The target is the bacterial small ribosomal subunit protein bS6.

Target sequence: MKLSDIKVVRPYEAIVIMHPDASTEDQKSLFKKNQKIIQDHSGKVNHIDSWGKRTLATPINGETKAYYFHSTFMAAPDTIKELERTMRINEKVLRFFHKVLDPRIDLQKHVDDFKTSLAANLQKAKEREAKARERRAAMAAAKAEQF

Starting binder sequence: SKVFRFPAPGGRQFVVVIEEDEYEDSRGRQRPYFLLQIRLYDLTSGKPRPVDGFLASIRNEEDVRRLIEILRAAKGREFRSMREFLNYLANELQ

Computed backbone of the complex, before any changes:
Amino acid sequence: MKLSDIKVVRPYEAIVIMHPDASTEDQKSLFKKNQKIIQDHSGKVNHIDSWGKRTLATPINGETKAYYFHSTFMAAPDTIKELERTMRINEKVLRFFHKVLDPRIDLQKHVDDFKTSLAANLQKAKEREAKARERRAAMAAAKAEQF
Amino acid sequence: SKVFRFPAPGGRQFVVVIEEDEYEDSRGRQRPYFLLQIRLYDLTSGKPRPVDGFLASIRNEEDVRRLIEILRAAKGREFRSMREFLNYLANELQ
Repeated sequence: MKLSDIKVVRPYEAIVIMHPDASTEDQKSLFKKNQKIIQDHSGKVNHIDSWGKRTLATPINGETKAYYFHSTFMAAPDTIKELERTMRINEKVLRFFHKVLDPRIDLQKHVDDFKTSLAANLQKAKEREAKARERRAAMAAAKAEQF
Repeated sequence: SKVFRFPAPGGRQFVVVIEEDEYEDSRGRQRPYFLLQIRLYDLTSGKPRPVDGFLASIRNEEDVRRLIEILRAAKGREFRSMREFLNYLANELQ
């Protein structure tokens, strides 16, 4: 076996934040380009999720909303440099983050655990919003009764 | 995809997964490549706990075919560590 035909890879997780004006085609083009870069460096995309347009806690370049994407993939470490280089020059990409993951953990299991945790956090947020709405309604009702 | 399992001491197990995928070469042709995933799990606590991992990409089809043959021939063989397992595979591929 030729060792030059075997390349050690690592699992990665990415968050990509795109301009709220990024079209569906802008979004598809970015991830198709990233997939090609990953494949050219002997890697494989595991998953790509769109979390949709979300409100930013702190504006980025004057934008208060942005598209959020979560992806996981396997790649040789030198792949990250090229991914970040191309995203840095893309005017529709506001921010990106890559994290190397533990090779012991199955990547799809990591994704499944992440989605379970996200669902639990969204449920807690809905419960807090409902309680806040009830409190505001109770305050409004009490204020109206003063007269 | 192909999956192989090998015992390890102390209630542990190696799991080998080989997946086929495709890439475009410099001439625009679609070529196969294979993702090799080897993980060592500790099974003693009721839920498999991964304790080691080795991931690699292989583009040579003959090497993958030979690797599969070696893995099949090694059925039931015990390996004490990832290093021992990888050394075994390397020696058999020579």

All structures and outcomes here are computed predictions, not laboratory measurements.

Might the N60→Y variant be expected to bind the target more poorly than the starting binder?

Prediction: No; binding should be similar. The binder's loop residue N60 only grazes target D5, and tyrosine finds no steady partner. A few other contacts drop out, including binder I58 against target I6, at no evident cost. The starting binder remains the baseline, the best design so far, on which each variant is built.

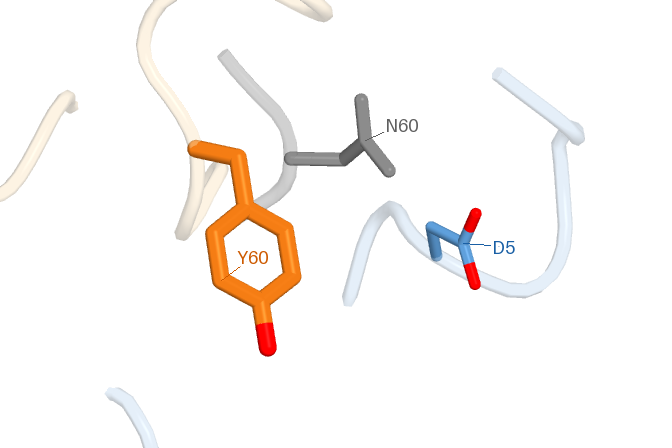
N60→Y is shown near target D5, with the old side chain in gray, the new one in orange and the target in blue. Here and below, any dashes link polar atoms that lie close in one sampled model; the text counts only contacts that most of the models share.

Assume I58→Y were introduced. Is binding to the target predicted to drop?

Prediction: Yes, it is predicted to drop. I58, in the binder's fourth strand, rests against target I6. Tyrosine keeps that contact, but the backbone hydrogen bond between binder L93 and target M1 is lost. That bond also disappears in the harmless N60→Y variant, so a likelier explanation is that the large ring fits beside target I6 less well than a compact aliphatic group. I58 stays.

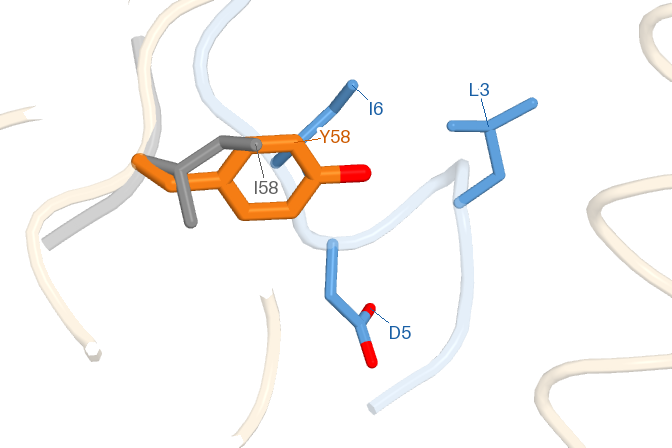
I58→Y is shown with target L3, D5 and I6.

Does the Y33→E/V51→D variant gain or lose affinity compared with the baseline?

Prediction: It is expected to lose affinity. Y33, in the binder's third strand, lies against target G43 and hydrogen-bonds to its backbone, whereas glutamate only brushes target S42 and G43. Binder position 51 hardly reaches target R104 with either side chain, and binder S57 loses its hydrogen bond to target S42. Weaker contact with this target loop may explain the loss, but the two mutations cannot be judged separately. Neither is kept.

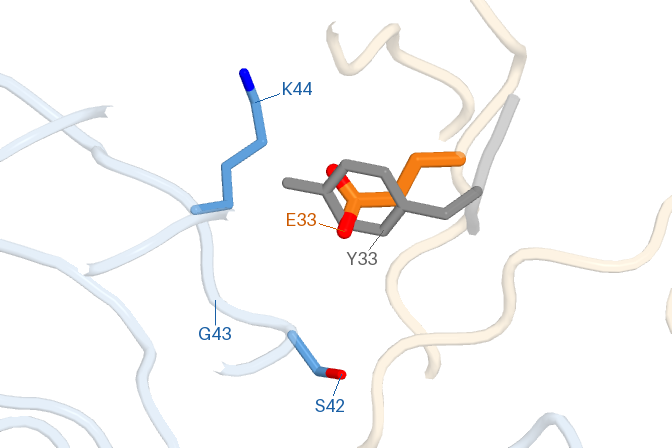
Y33→E is shown with target S42, G43 and K44.

Is binding impaired by D52→K?

Prediction: No, modelled binding is preserved. Position 52, in the binder's fourth strand, has only glancing contact with target R104 before and after. Turning a negative charge positive beside an arginine could be costly, but these side chains appear too loosely engaged for it to matter. The baseline is unchanged.

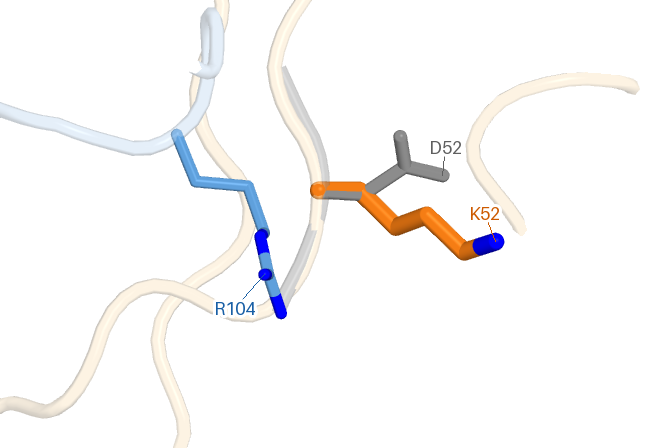
D52→K is shown with target R104.

Might the R59→N variant be expected to bind more poorly?

Prediction: No; it should bind about as well. R59, in a binder loop, donates a hydrogen bond to the backbone of target Q39. The shorter asparagine gives this up and just skims target S42. Elsewhere, binder F54 gains contact with target I6, and binder L86 with target L3. The arginine's bond seems either dispensable or compensated, and the baseline stands.

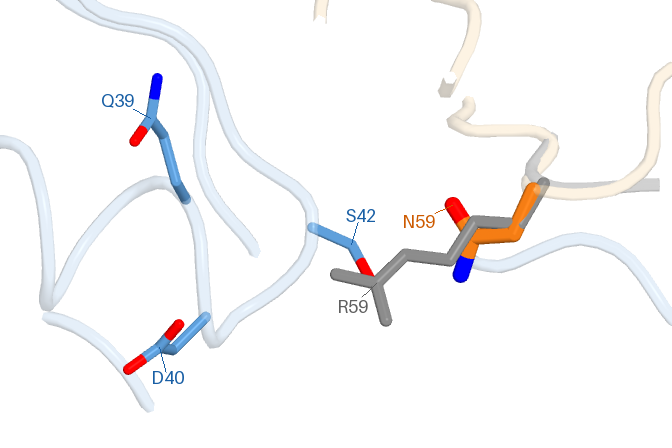
R59→N is shown with target Q39, D40 and S42.

Assume R59→I/N60→Y were introduced. Is binding predicted to drop?

Prediction: No, it is predicted to stay level. Neither new side chain holds a steady contact, so the bond to target Q39 and the light touch on target D5 both go. Binder E22 gains a backbone hydrogen bond to target K44, while binder Y33 loses its bond to target G43. This binder loop appears tolerant of quite different chemistry, but the pair is not carried forward.

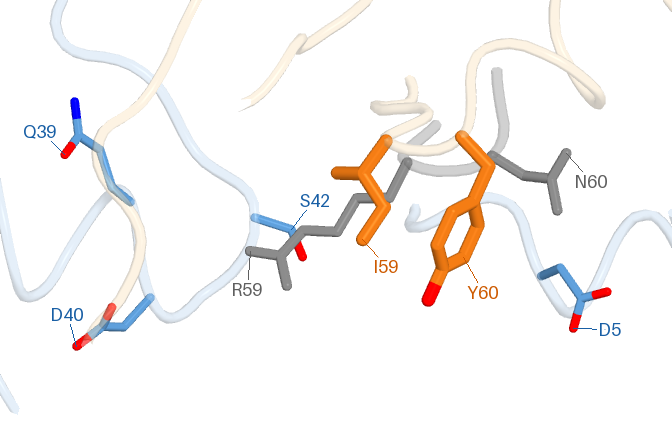
R59→I/N60→Y is shown with target D5, Q39, D40 and S42.

Does the V51→T variant gain or lose affinity for the target?

Prediction: Neither; computed affinity is conserved. Threonine has nearly the shape of valine, with a hydroxyl in place of one methyl group, and both are branched residues well suited to a strand. Each makes only marginal contact with target R104, so the interface probably sees little difference. V51 stays.

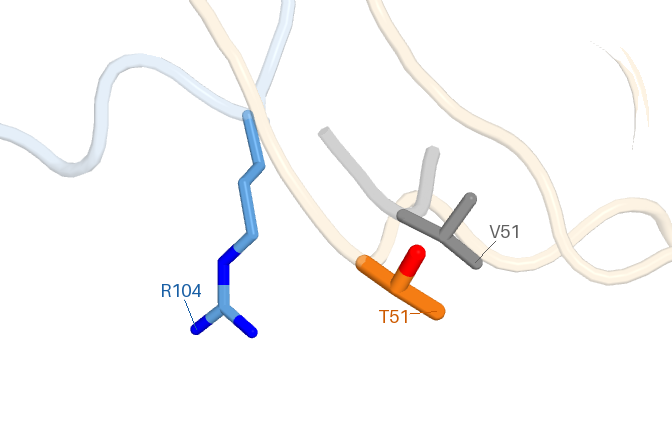
V51→T is shown with target R104.

Is binding impaired by R59→M?

Prediction: No, it should be preserved. Like asparagine, methionine gives up the hydrogen bond to target Q39 and only brushes target S42. With polar and nonpolar replacements both tolerated, neither the charge nor the hydrogen bond of binder R59 looks essential. The baseline is unchanged.

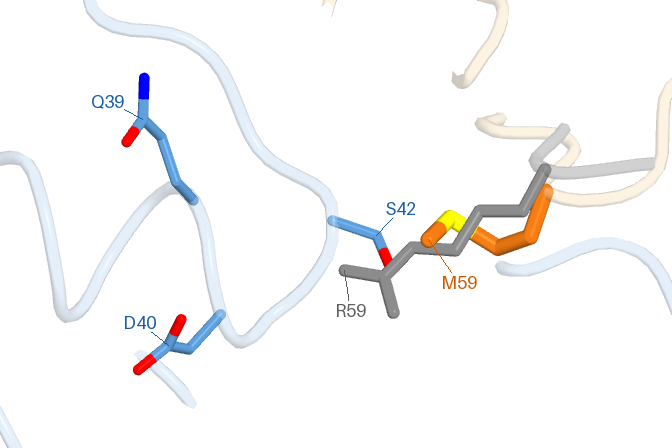
R59→M is shown with target Q39, D40 and S42.

Might the D21→E/S57→H variant be expected to bind more poorly?

Prediction: Yes, far poorer binding is expected. In the baseline, binder D21 leans on target K44 from the second strand. Binder S57, in the fourth, pairs backbone to backbone with target K7, while also nestling against target S42 and hydrogen-bonding to its backbone. The variant cannot be placed reliably on the target, so its contacts are unknown. Histidine may crowd a space suited to serine, though D21→E could contribute. Both are discarded.

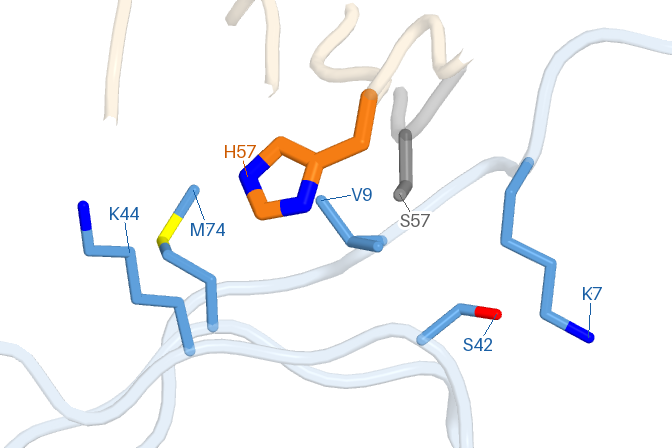
S57→H is shown with target K7, V9, S42, K44 and M74.

Assume Q37→D were introduced. Is binding predicted to drop?

Prediction: Yes, it is predicted to drop sharply. Q37, in the binder's third strand, scarcely meets target M74, yet with aspartate no dependable bound arrangement emerges. So faint a contact does not explain the loss. A negative charge may be poorly accommodated near the nonpolar methionine, or aspartate may unsettle the strand. Q37 stays.

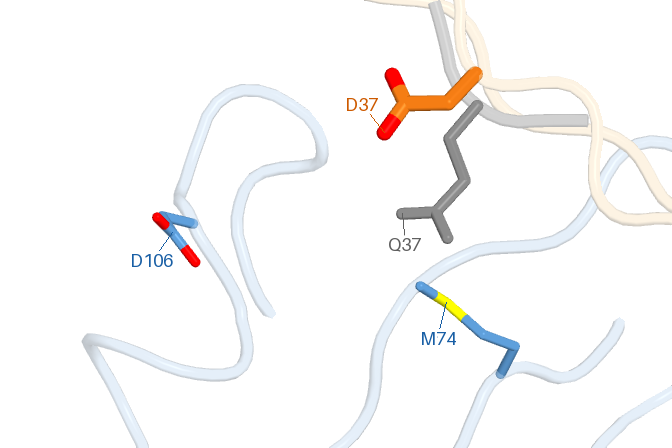
Q37→D is shown with target M74 and D106.

Does the P50→E variant gain or lose affinity compared with the baseline?

Prediction: It loses predicted affinity. P50, in the binder's fourth strand, sits against target R104. Glutamate lies there too, but forms no salt bridge despite the opposite charges. Proline's rigid ring may hold this stretch of the binder in a useful shape that a flexible side chain cannot maintain. The mutation is dropped.

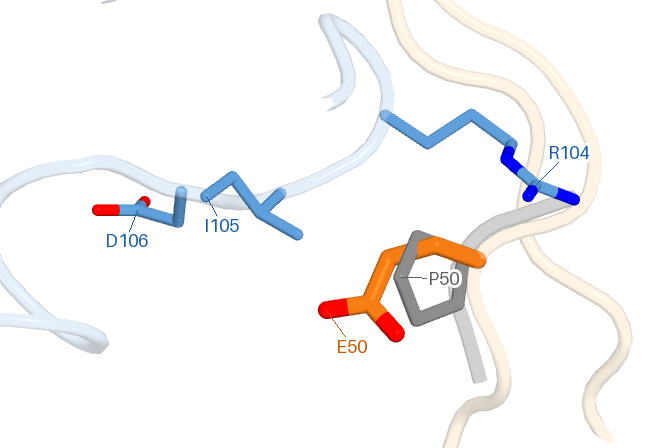
P50→E is shown with target R104, I105 and D106.

Is binding impaired by P50→M?

Prediction: Yes, modelled binding is impaired. Methionine still rests on target R104, but the hydrogen bonds from binder Y33 to target G43 and from binder L93 to target M1 are lost. A charged and a nonpolar replacement both fall short while keeping the local contact, which suggests that proline's geometry is what counts. P50 stays.

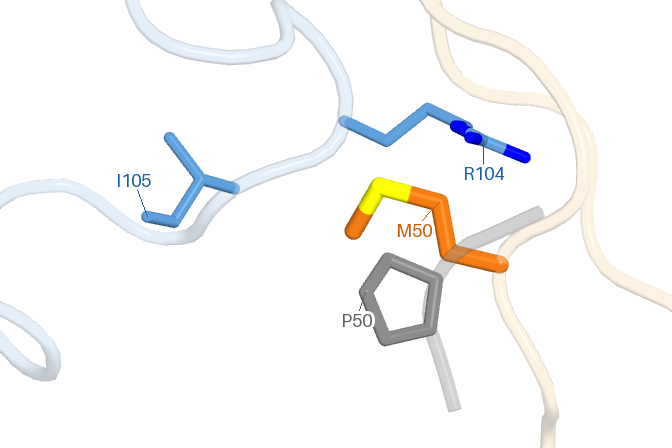
P50→M is shown with target R104 and I105.

Might the G53→Y variant be expected to bind more poorly?

Prediction: No; binding should be similar. Glycine, in the binder's fourth strand, hardly reaches target P103 and R104, while tyrosine settles against both. However, binder L55 loses contact with target V9, and binder Y33 loses its bond to target G43. There seems to be room for a ring, but gains and losses may cancel. The baseline keeps G53.

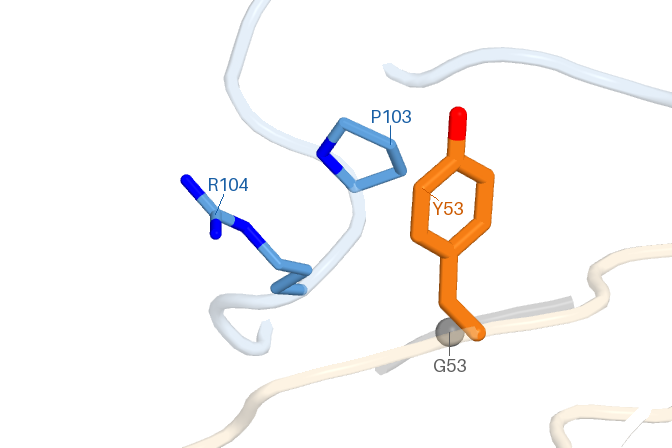
G53→Y is shown with target P103 and R104.

Assume L35→F were introduced. Is binding predicted to drop?

Prediction: No, it is predicted to rise. From the binder's third strand, leucine contacts target M74 alone. Phenylalanine keeps that contact and extends to target G43 and K44. Aromatic rings pair well with methionine, and the broad, flat face probably covers this patch more fully. The backbone bond between binder L93 and target M1 is lost without cancelling the gain. L35→F joins the baseline.

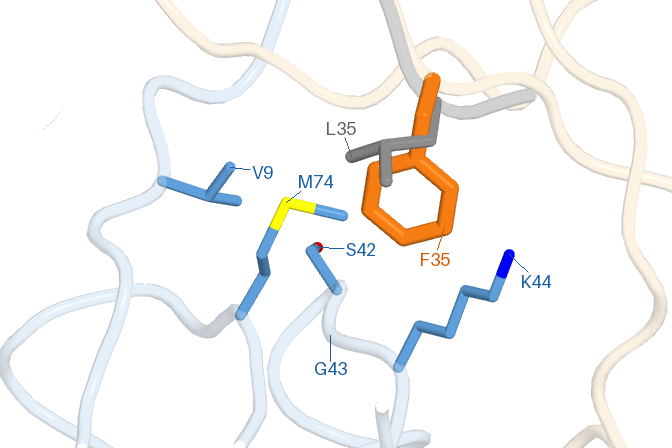
L35→F is shown with target V9, S42, G43, K44 and M74.

Does the S57→D variant gain or lose affinity compared with this new baseline?

Prediction: It is expected to lose affinity. Aspartate keeps the backbone pairing with target K7 and lies against target S42, but serine's hydrogen bond to the S42 backbone is gone. Binder R39 also loses its bond to target R104. A charged aspartate side chain cannot donate a hydrogen bond as a hydroxyl can, so the site may need a small, neutral donor. S57 stays.

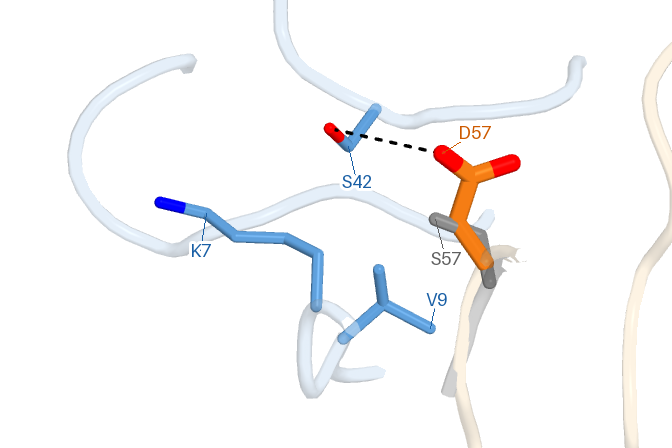
S57→D is shown with target K7, V9 and S42.

Is binding impaired by Y33→I?

Prediction: Not at all; predicted binding is enhanced. Isoleucine trades tyrosine's hydrogen bond to target G43 for close contact with target S42, and the gain comes despite the loss of a salt bridge between binder D21 and target K44. A compact, strand-favoring side chain may fit better beside binder F35. Glutamate, tried earlier in a pair, also gives up the bond but offers little packing in return. Y33→I joins L35→F in the baseline.

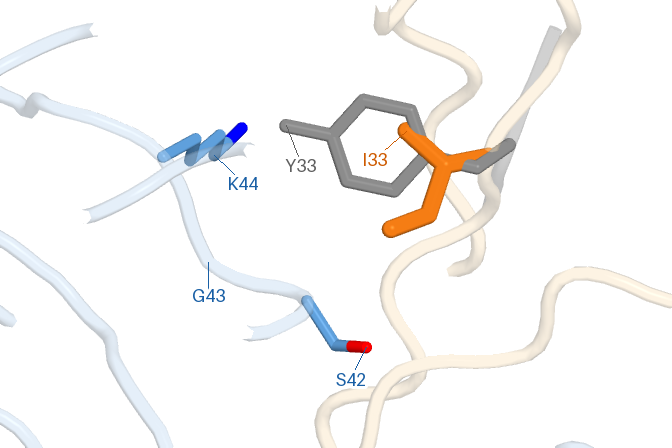
Y33→I is shown with target S42, G43 and K44.

Might the V51→A/S57→K variant be expected to bind more poorly?

Prediction: Yes, much poorer binding is expected. No trustworthy placement on the target emerges, so there are no new contacts to inspect. In the baseline, binder V51 only grazes target R104, whereas binder S57 engages target K7 and S42. A long, charged lysine at position 57 is the likelier cause, in keeping with the other replacements there, although this pair does not isolate it. Neither mutation is kept.

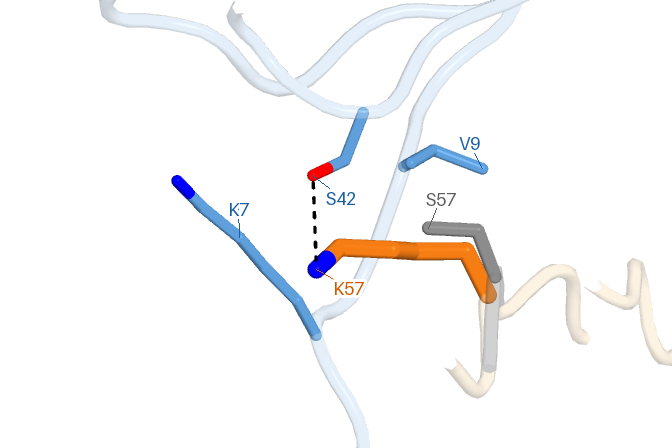
S57→K is shown with target K7, V9 and S42.

Assume E22→H/D63→V were introduced. Is binding predicted to drop?

Prediction: No, it is predicted to rise. Position 22, in the binder's second strand, only skims target Q39 before and after. D63, in the binder's first helix, has no steady contact in the baseline, while valine nestles among target M1, D5 and I6. Binder N60 now also meets target D5 and hydrogen-bonds to it. Removing a negative charge near that aspartate and adding nonpolar surface plausibly helps, but the gain belongs to the pair. Both mutations are kept.

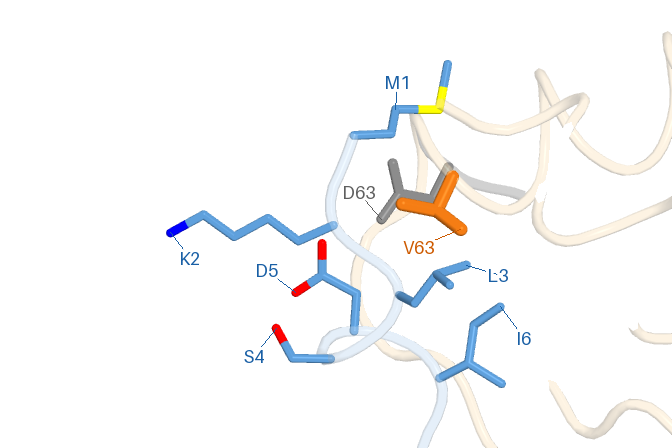
D63→V is shown with target M1, K2, L3, S4, D5 and I6.

Which design is best overall?

Prediction: The E22→H/Y33→I/L35→F/D63→V variant, which is expected to bind far better than the starting binder and has a confidently modelled interface.

Final binder sequence: SKVFRFPAPGGRQFVVVIEEDHYEDSRGRQRPIFFLQIRLYDLTSGKPRPVDGFLASIRNEEVVRRLIEILRAAKGREFRSMREFLNYLANELQ

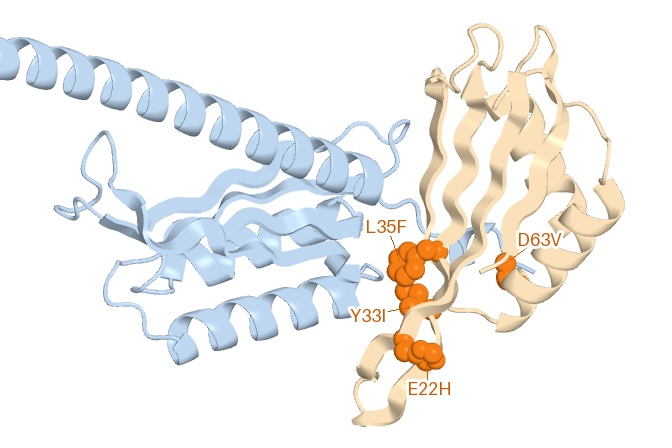
The whole final complex is shown with the target in pale blue, the binder in pale orange and the side chains that differ from the start as orange spheres.

What does this target want from a binder?

The predictions favor a binder strand that pairs with the target's backbone, through L55 to target V9 and S57 to target K7, with nonpolar F54 and I58 against target V8 and I6. On the neighboring strand, they favor an aromatic ring at binder position 35 over target G43, K44 and M74, and a branched aliphatic residue at 33 against target S42. Valine at binder position 63, tested only alongside H22, covers the target's N-terminal segment. Around these contacts, the final model has salt bridges from binder E19 to target K44 and from binder R39 to target D106, though no variant tests them directly.

The predictions also favor keeping the binder's small hydrogen-bond donor S57, its rigid P50, its compact I58 and its neutral Q37. They argue against bulk or charge at 57, flexible replacements at 50, tyrosine at 58, aspartate at 37, and acidic residues at 33 and 51 together. Binder positions 51, 52, 53, 59 and 60 accept the single mutations tried, with no predicted gain.